Scientist: The target is an Hpt domain-containing protein from Thalassomonas.

Target sequence: MDKKEELLKQQLQELKASYQQELPERLSEIRDLWQKITMNWSRQSLTALCTCLHRISGSAASFGYPELSVSAAKAEQLLKSYDNTDNIPDSNQLQTLTSALQQVFQYPG

Starting nanobody, numbered sequentially along the chain: QVQLQESGGGLVQAGGSLRLSCAASGSSLSFAWYTWYRQAPGKQREWVATMYGGGLLVYASSVEGRFTLSRDNAKNTVYLQMNSLKPEDTAVYYCNLFKNKRDYWGQGTQVTVSS

Modelled complex:
């Protein structure tokens, strides 16, 4: 392995460490948005939550969290499938959403 | 400064019942968001049930119909009534409260279900 490969690998490890350091706050933001949605269902809060989930689903696998990427993508897909701004999800839909979001909230645990 | 204390765990035979308590102190808990999790040895922490701030109760499919959440506002306490217990329910049970972007956790209470 030449010196350029070693430097690139070190830079990638530093980026992964930075991602790992920031991840708990990103997950806490998702929990906070979800709490607000459960208290007052709004399109703006839903859009913000979907955006946060999308960013995690698009990045997490590259930084060593492939299961989180899958969980965030599933949660986003479910939230978008209930994109009827005039209706609050029923109890079965909330159970499904809560189960999917819990897989995101608990990671990295 | 919110503090949580779980209690009510123990050893019980399969088919039996236990009631877990999560007593909270340090803040008003009206509309608080409580979640029960459990963790068995060698496994990831698993979601069990959630009481959302608006009063909606949601259960994981593995416990639905067997476990029931309730609260006593006078005691600032949330309960998890666990019926028809199975050996698979053996775990340390944790109470979580989410408020103001912060998580608060109890120490956990051990539940052991023997066959």
């Amino acid at each position: 392995m030449d010196k350029k490969e070693e430097l690139l690998k070190q830079q990638l490890q530093e980026l992964k460490a930075s991602y790992q350091q920031e991840l708990p706050e990103r997950l806490s933001e998702i929990r906070d948005l979800w709490q607000k949605i459960t208290m007052n269902w709004s399109r703006q809060s839903l859009t913000a939550l979907c955006t946060c989930l999308h960013r995690i689903s698009g990045s997490a696998a590259s930084f060593g969290y492939p299961e989180l990427s899958v969980s965030a993508a599933k949660a986003e897909q479910l939230l978008k499938s209930y994109d009827n701004t005039d209706n609050i999800p029923d109890s079965n839909q909330l159970q499904t959403l809560t189960s999917a979001l819990q897989q995101v909230f608990q990671y990295p645990g | 400064q919110v503090q949580l204390q779980e209690s009510g765990g123990g050893l019980v035979q399969a088919g039996g019942s236990l009631r877990l308590s999560c007593a909270a102190s340090g803040s008003s808990l009206s509309f608080a968001w409580y979640t029960w999790y459990r963790q068995a040895p060698g496994k990831q922490r698993e979601w069990v049930a959630t009481m959302y701030g608006g009063g909606l109760l949601v259960y994981a499919s593995s416990v639905e119909g067997r476990f029931t959440l309730s609260r006593d506002n006078a005691k600032n306490t949330v309960y998890l009534q666990m019926n028809s217990l199975k050996p698979e329910d053996t775990a340390v049970y944790y109470c979580n409260l989410f408020k103001n972007k912060r998580d608060y956790w109890g120490q956990g209470t051990q539940v052991t279900v023997s066959s």

Colleague: All the structures and binding outcomes here are computed predictions, not measurements.

Scientist: What happens in the first trial, with V58T+F98L in the nanobody?

Colleague: It ranks far worse than the starting design, our parent. There, V58 in CDR2 rests against target Q95 and T98, and F98 in CDR3 against target R31 and D32. The variant has no reliable pose. Added polarity at 58 or the missing ring at 98 could be responsible.

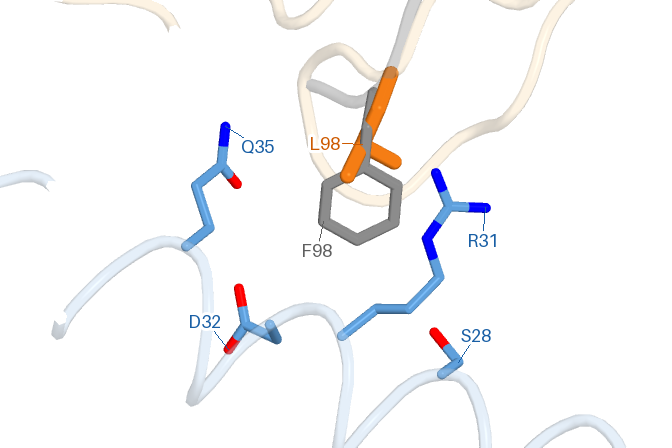
F98L is shown near target S28, R31, D32 and Q35, with the old side chain gray, the new one orange and target residues blue. Here and below, any dashes link polar atoms that lie close in one sampled model; a bond that most other predictions lack is treated as absent in the text.

Scientist: What about D103Y, in CDR3?

Colleague: That is predicted to diminish binding sharply. The parent's D103 forms a salt bridge with target R31, and the variant cannot be placed with confidence. Tyrosine has no negative charge to offer the arginine, which probably explains the loss.

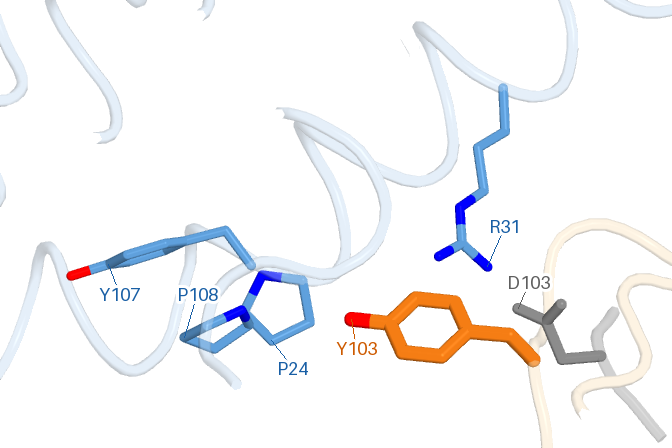
D103Y is drawn with target P24, R31, Y107 and P108.

Scientist: And G53E, in CDR2?

Colleague: It ranks far lower. G53 only grazes target M39, and no dependable pose emerges with glutamate. So faint a contact explains little, though the loop may need glycine's flexibility or small size.

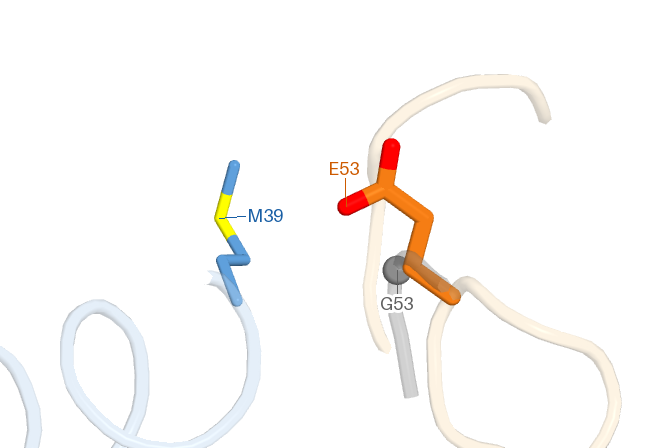
G53E appears beside target M39.

Scientist: How does Y52F+F98K fare?

Colleague: Far worse than the parent, with an uncertain pose. Y52, in CDR2, hydrogen bonds to target W34 and T98 and lies against them and T38. Phenylalanine lacks its hydroxyl, while lysine at 98 would bring positive charge near target R31. Either might hurt.

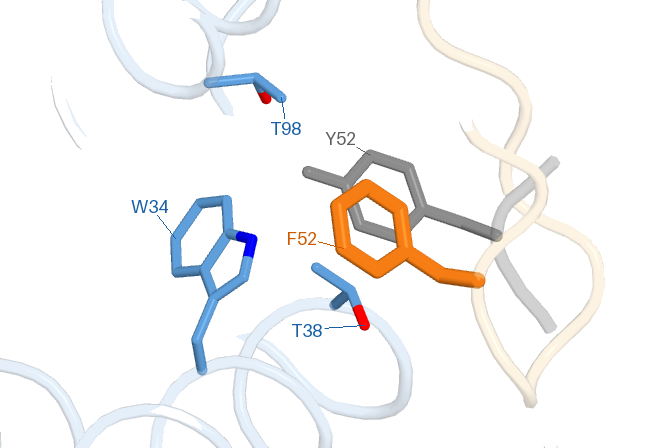
Y52F is shown with target W34, T38 and T98.

Scientist: Next is G54L+F98M.

Colleague: This pair ranks lower, again without a trustworthy pose. G54, in CDR2, just brushes target M39. Leucine could crowd the loop, or flexible methionine could be a poor substitute for the flat ring against target R31 and D32.

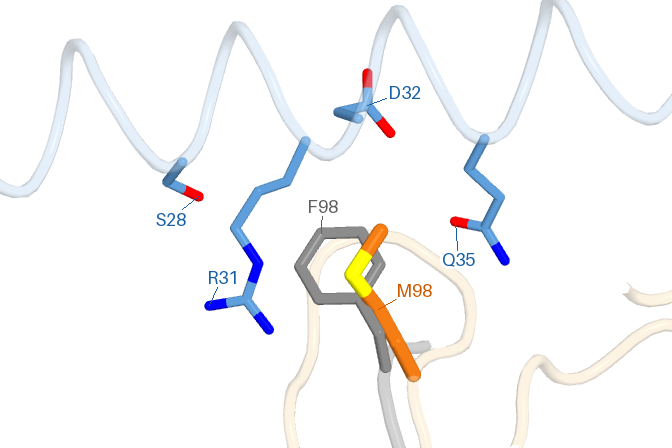
F98M is drawn among target S28, R31, D32 and Q35.

Scientist: What do V58S+Y59H do in CDR2?

Colleague: They are predicted to diminish binding greatly, and the placement is unreliable. Serine offers less nonpolar surface than valine to target Q95 and T98. Y59 bonds to target Q95 through its backbone, which histidine could also do, so I suspect the serine, though this trial cannot separate them.

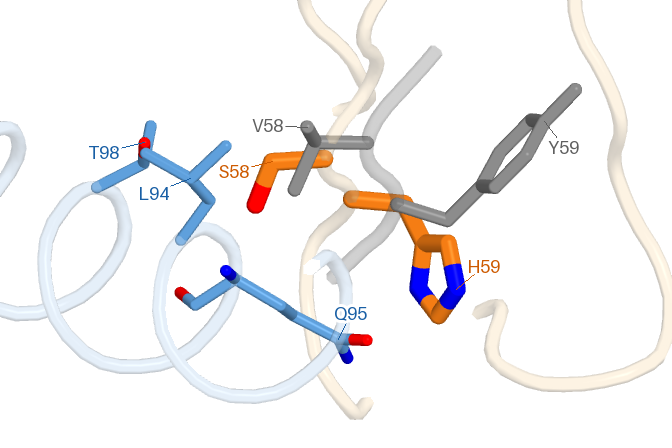
V58S and Y59H appear with target L94, Q95 and T98.

Scientist: And T35Y+F98T?

Colleague: The result ranks far worse, with no convincing pose. T35, in CDR1, makes only glancing contact with target R31 and Q102, and a tyrosine may not fit there. Threonine at 98 also gives up the ring that covers target R31 and D32.

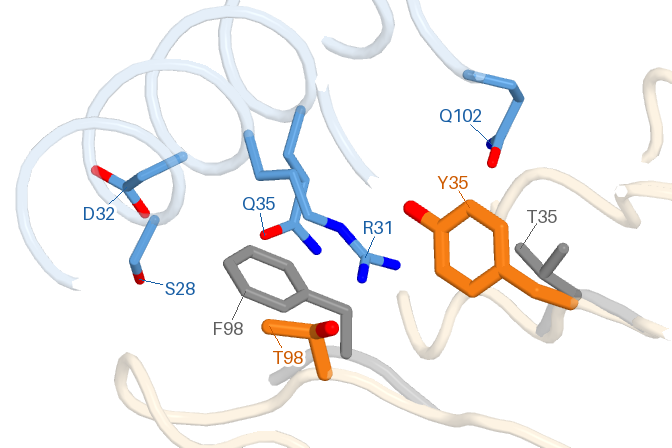
F98T and T35Y, laid onto the earlier design's pose, are shown with target S28, R31, D32, Q35 and Q102.

Scientist: Where does Y52L+F98Y land?

Colleague: It ranks lower than the parent. Y98 stays against target R31 and hydrogen bonds to target S28 and D32, while the nanobody's K101 trades its backbone bond to target S28 for a salt bridge with target E25. But L52 keeps only target T38, losing W34 and T98, which may outweigh the new bonds.

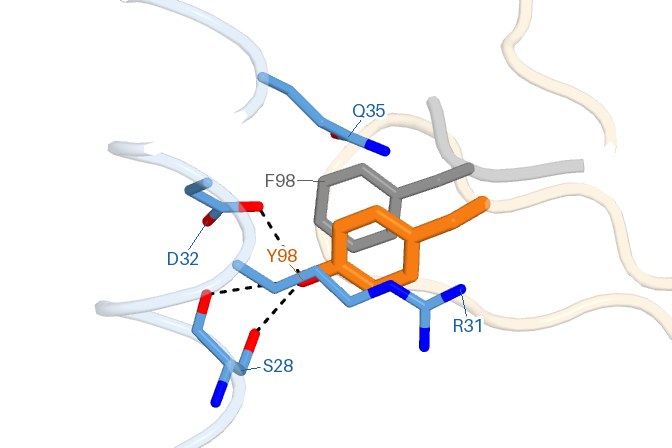
F98Y is drawn with target S28, R31, D32 and Q35.

Scientist: How about W33F+Y52M?

Colleague: It ranks about level, so the parent stays. W33, in CDR1, lies against target R31, W34, Q35 and F105, whereas F33 meets Q35 and T38. M52 loses the hydrogen bonds but still rests on target W34 and T38. Elsewhere, F98 gains a backbone bond to target Q35, while the framework loses Y37's contact with target Q106 and E64's bond to target Q95. Gains and losses may cancel.

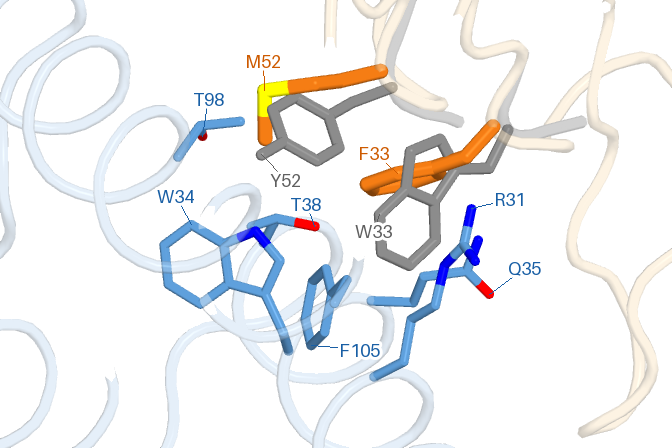
Y52M and W33F appear with target R31, W34, Q35, T38, T98 and F105.

Scientist: What comes of F98W+K101R, both in CDR3?

Colleague: It ranks better and becomes the parent. W98 lies against target S28 and R31, where phenylalanine met R31 and D32. R101 keeps lysine's contact with target D32 and has a salt bridge to target E25 in place of the backbone bond to S28. V58 also reaches target L94. A broader ring and arginine's reach toward an acidic patch may both help, but neither replacement is tested alone.

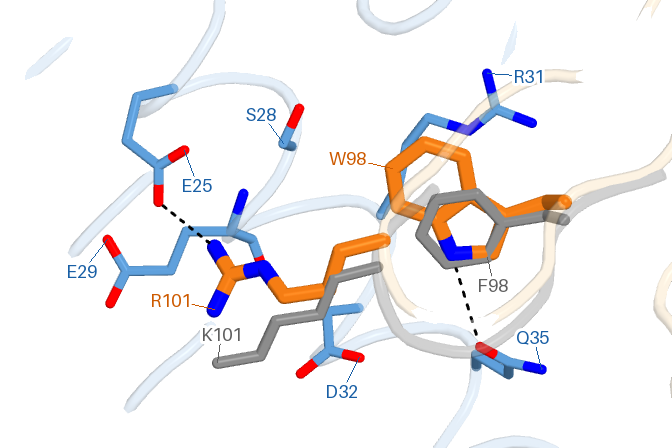
F98W and K101R are shown with target E25, S28, E29, R31, D32 and Q35.

Scientist: From that parent, what does W33L+W98E do?

Colleague: It ranks far lower, and its pose is unresolved. Both tryptophans border target R31, so that area loses much aromatic surface. Glutamate might pair with the arginine, but it could also be repelled by target D32.

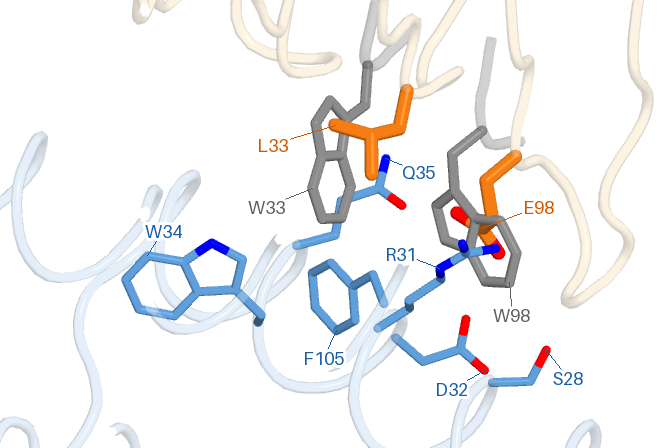
W98E and W33L are drawn with target S28, R31, D32, W34, Q35 and F105.

Scientist: And F31W+W98S?

Colleague: Predicted binding drops steeply, with no credible pose. F31, in CDR1, leans on target M39, where tryptophan may be too bulky. Serine at 98 is also too small to cover target S28 and R31 as the ring does.

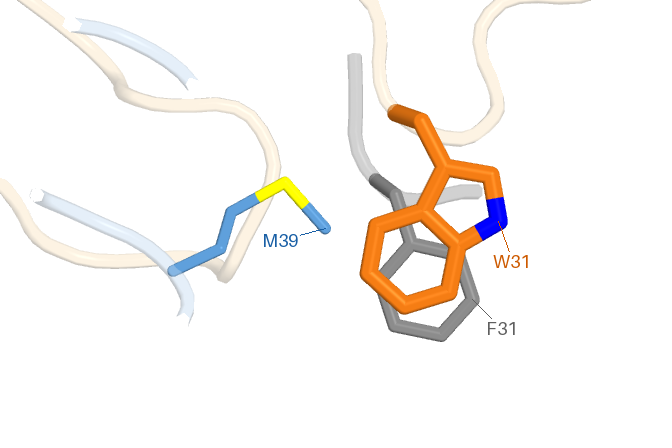
F31W appears next to target M39.

Scientist: Then comes W33S+L56P.

Colleague: That is predicted to boost binding, and it is carried forward. S33 has no lasting target contact, giving up target R31, W34, Q35 and F105. P56, in CDR2, touches target L94 just as leucine does. Meanwhile Y52 reaches target L94, W98 settles against target D32, and framework R45 gains a backbone bond to target Q106. Removing bulk may let the surfaces seat differently, or proline may steady the loop.

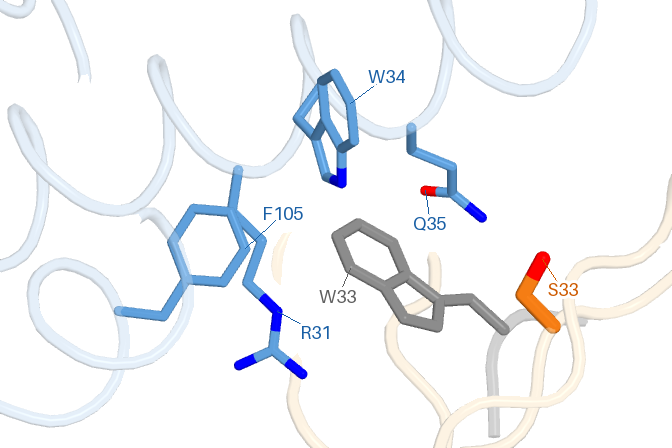
W33S is shown with target R31, W34, Q35 and F105.

Scientist: What does Y52M+W98F do to the new parent?

Colleague: It ranks worse. M52 rests on target W34, T38 and T98, but lacks tyrosine's hydrogen bonds and its contact with target L94. F98 still meets target R31 and D32, but loses W98's contact with target S28 and its bonds to D32 and Q35. New backbone bonds, from F31 to target Q35 and R101 to target S28, apparently don't compensate.

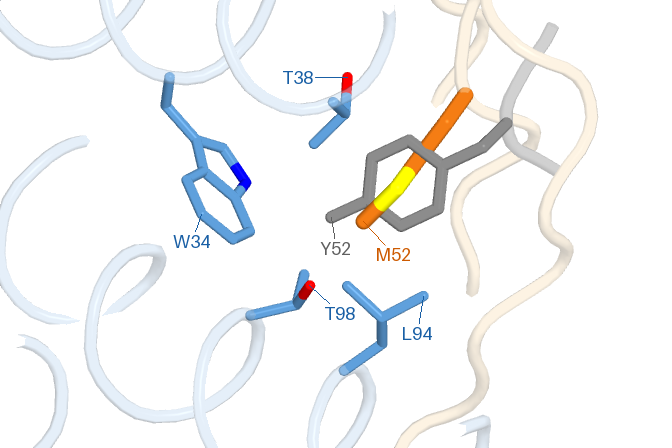
Y52M is drawn with target W34, T38, L94 and T98.

Scientist: And Y52M+W98Y?

Colleague: That ranks far worse than the parent. M52 touches only target W34 and T38. Y98 keeps much of what tryptophan does, lying against target R31 and D32 and bonding to D32 and Q35, and it adds a bond to the backbone of target S28. Yet beside methionine it does worse than phenylalanine, a gap that its own contacts don't explain.

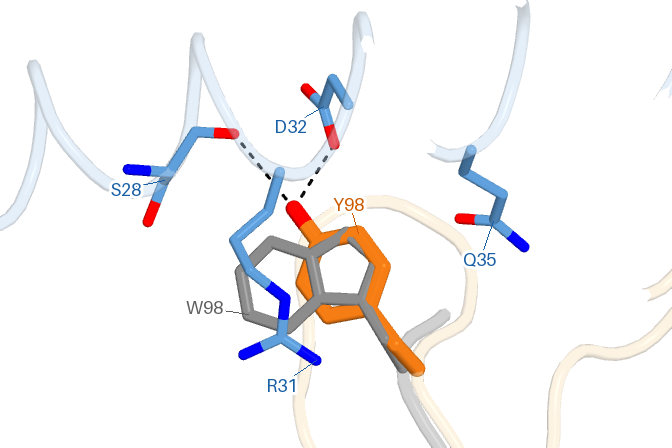
W98Y appears with target S28, R31, D32 and Q35.

Scientist: What about Y52V+P56I?

Colleague: It is predicted to diminish binding severely. I56 preserves the contact with target L94, but V52 reaches only target T38. Y37 also loses its packing against target Q102, and V58 against target L94, although G53 gains a backbone bond to target T38. As with leucine earlier, the side chain at 52 no longer reaches target W34, a plausible contributor.

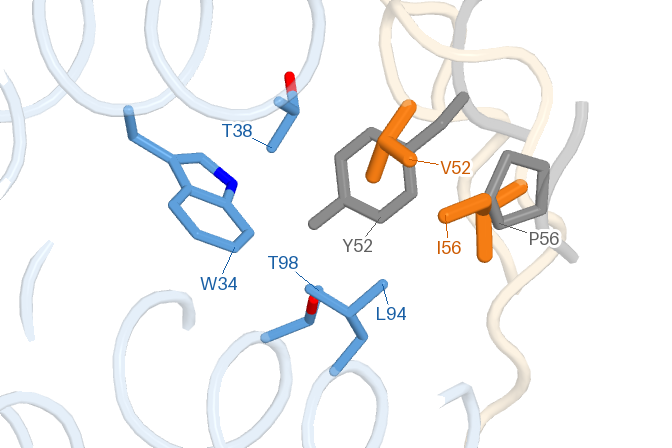
Y52V and P56I are shown with target W34, T38, L94 and T98.

Scientist: How does G54T do alone?

Colleague: Its rank is essentially unchanged, and the parent is kept. Glycine has no persistent contact here, and threonine only skims target T38 and M39. W98 gains contact with target Q35 but loses its bond to target D32. This edge position seems to tolerate a small side chain.

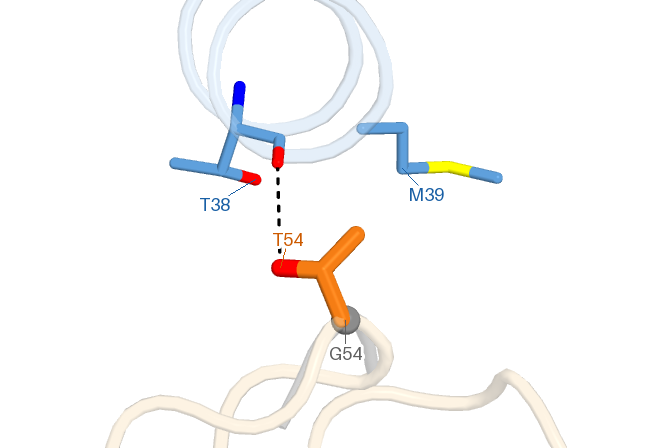
G54T is drawn beside target T38 and M39.

Scientist: And F31I alone?

Colleague: It ranks higher and takes over as parent. Both side chains only graze target M39 in this background, so the local contact doesn't explain the gain. Y52 now also rests against target T98, suggesting a small adjustment in fit.

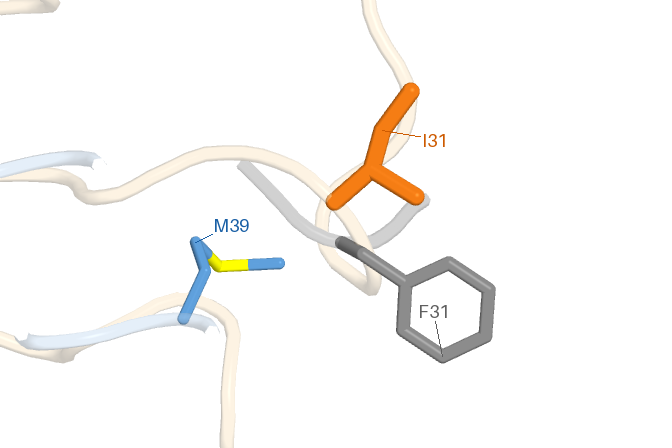
F31I appears near target M39.

Scientist: What does D103Y do in this parent?

Colleague: It ranks lower. The salt bridge with target R31 gives way to faint contact with target R31 and F105, and Y52 loses its packing against target T98. This replacement hurts in both backgrounds, which supports a role for the negative charge.

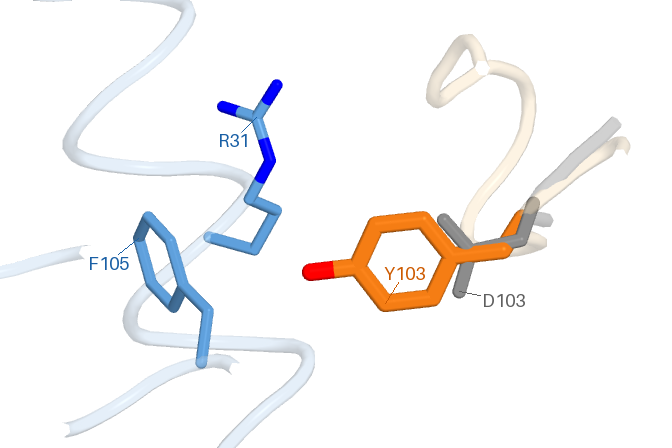
D103Y is shown with target R31 and F105.

Scientist: Which design is best overall?

Colleague: The one carrying F31I+W33S+L56P+F98W+K101R. It ranks far better than the start, and its interface is confidently predicted.

Final sequence: QVQLQESGGGLVQAGGSLRLSCAASGSSLSIASYTWYRQAPGKQREWVATMYGGGPLVYASSVEGRFTLSRDNAKNTVYLQMNSLKPEDTAVYYCNLWKNRRDYWGQGTQVTVSS

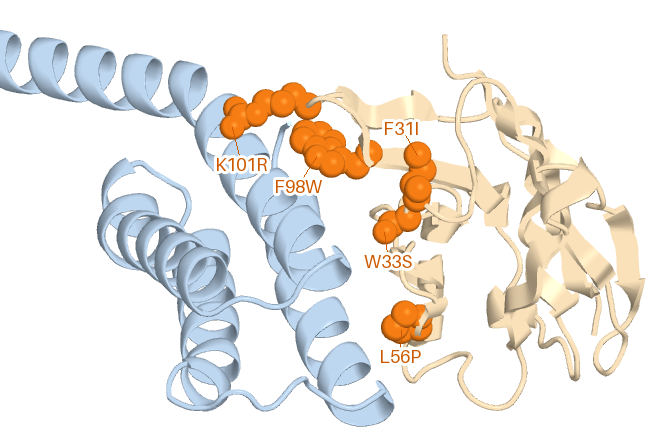
The whole final complex is shown with the target pale blue, the binder pale orange and side chains that differ from the start as orange spheres.

Scientist: So what does this target want from a binder?

Colleague: The predictions favor matching the charges along one target helix: aspartate at nanobody position 103 for target R31, and arginine at 101 for target E25 and D32. They also favor tryptophan at 98, across target S28, R31 and D32. Every variant with a nonaromatic residue there ranks lower, although each carries a second replacement.

At 52, they favor tyrosine, which bonds to target W34 and T98 and touches T38 and L94. Methionine holds level only alongside W33F. Proline at 56 and valine at 58 supply compact nonpolar surface around target L94. The nanobody's Y59 and E64 bond to target Q95, while framework Y37, R45 and W47, never varied, cover the target stretch from T98 to Q106.

In CDR1, isoleucine is preferred to phenylalanine at 31, and a large ring at 33 appears dispensable. The predictions argue against glutamate at 53 and against losing the acid at 103. More tentatively, they disfavor leucine or valine at 52 and small polar residues at 58.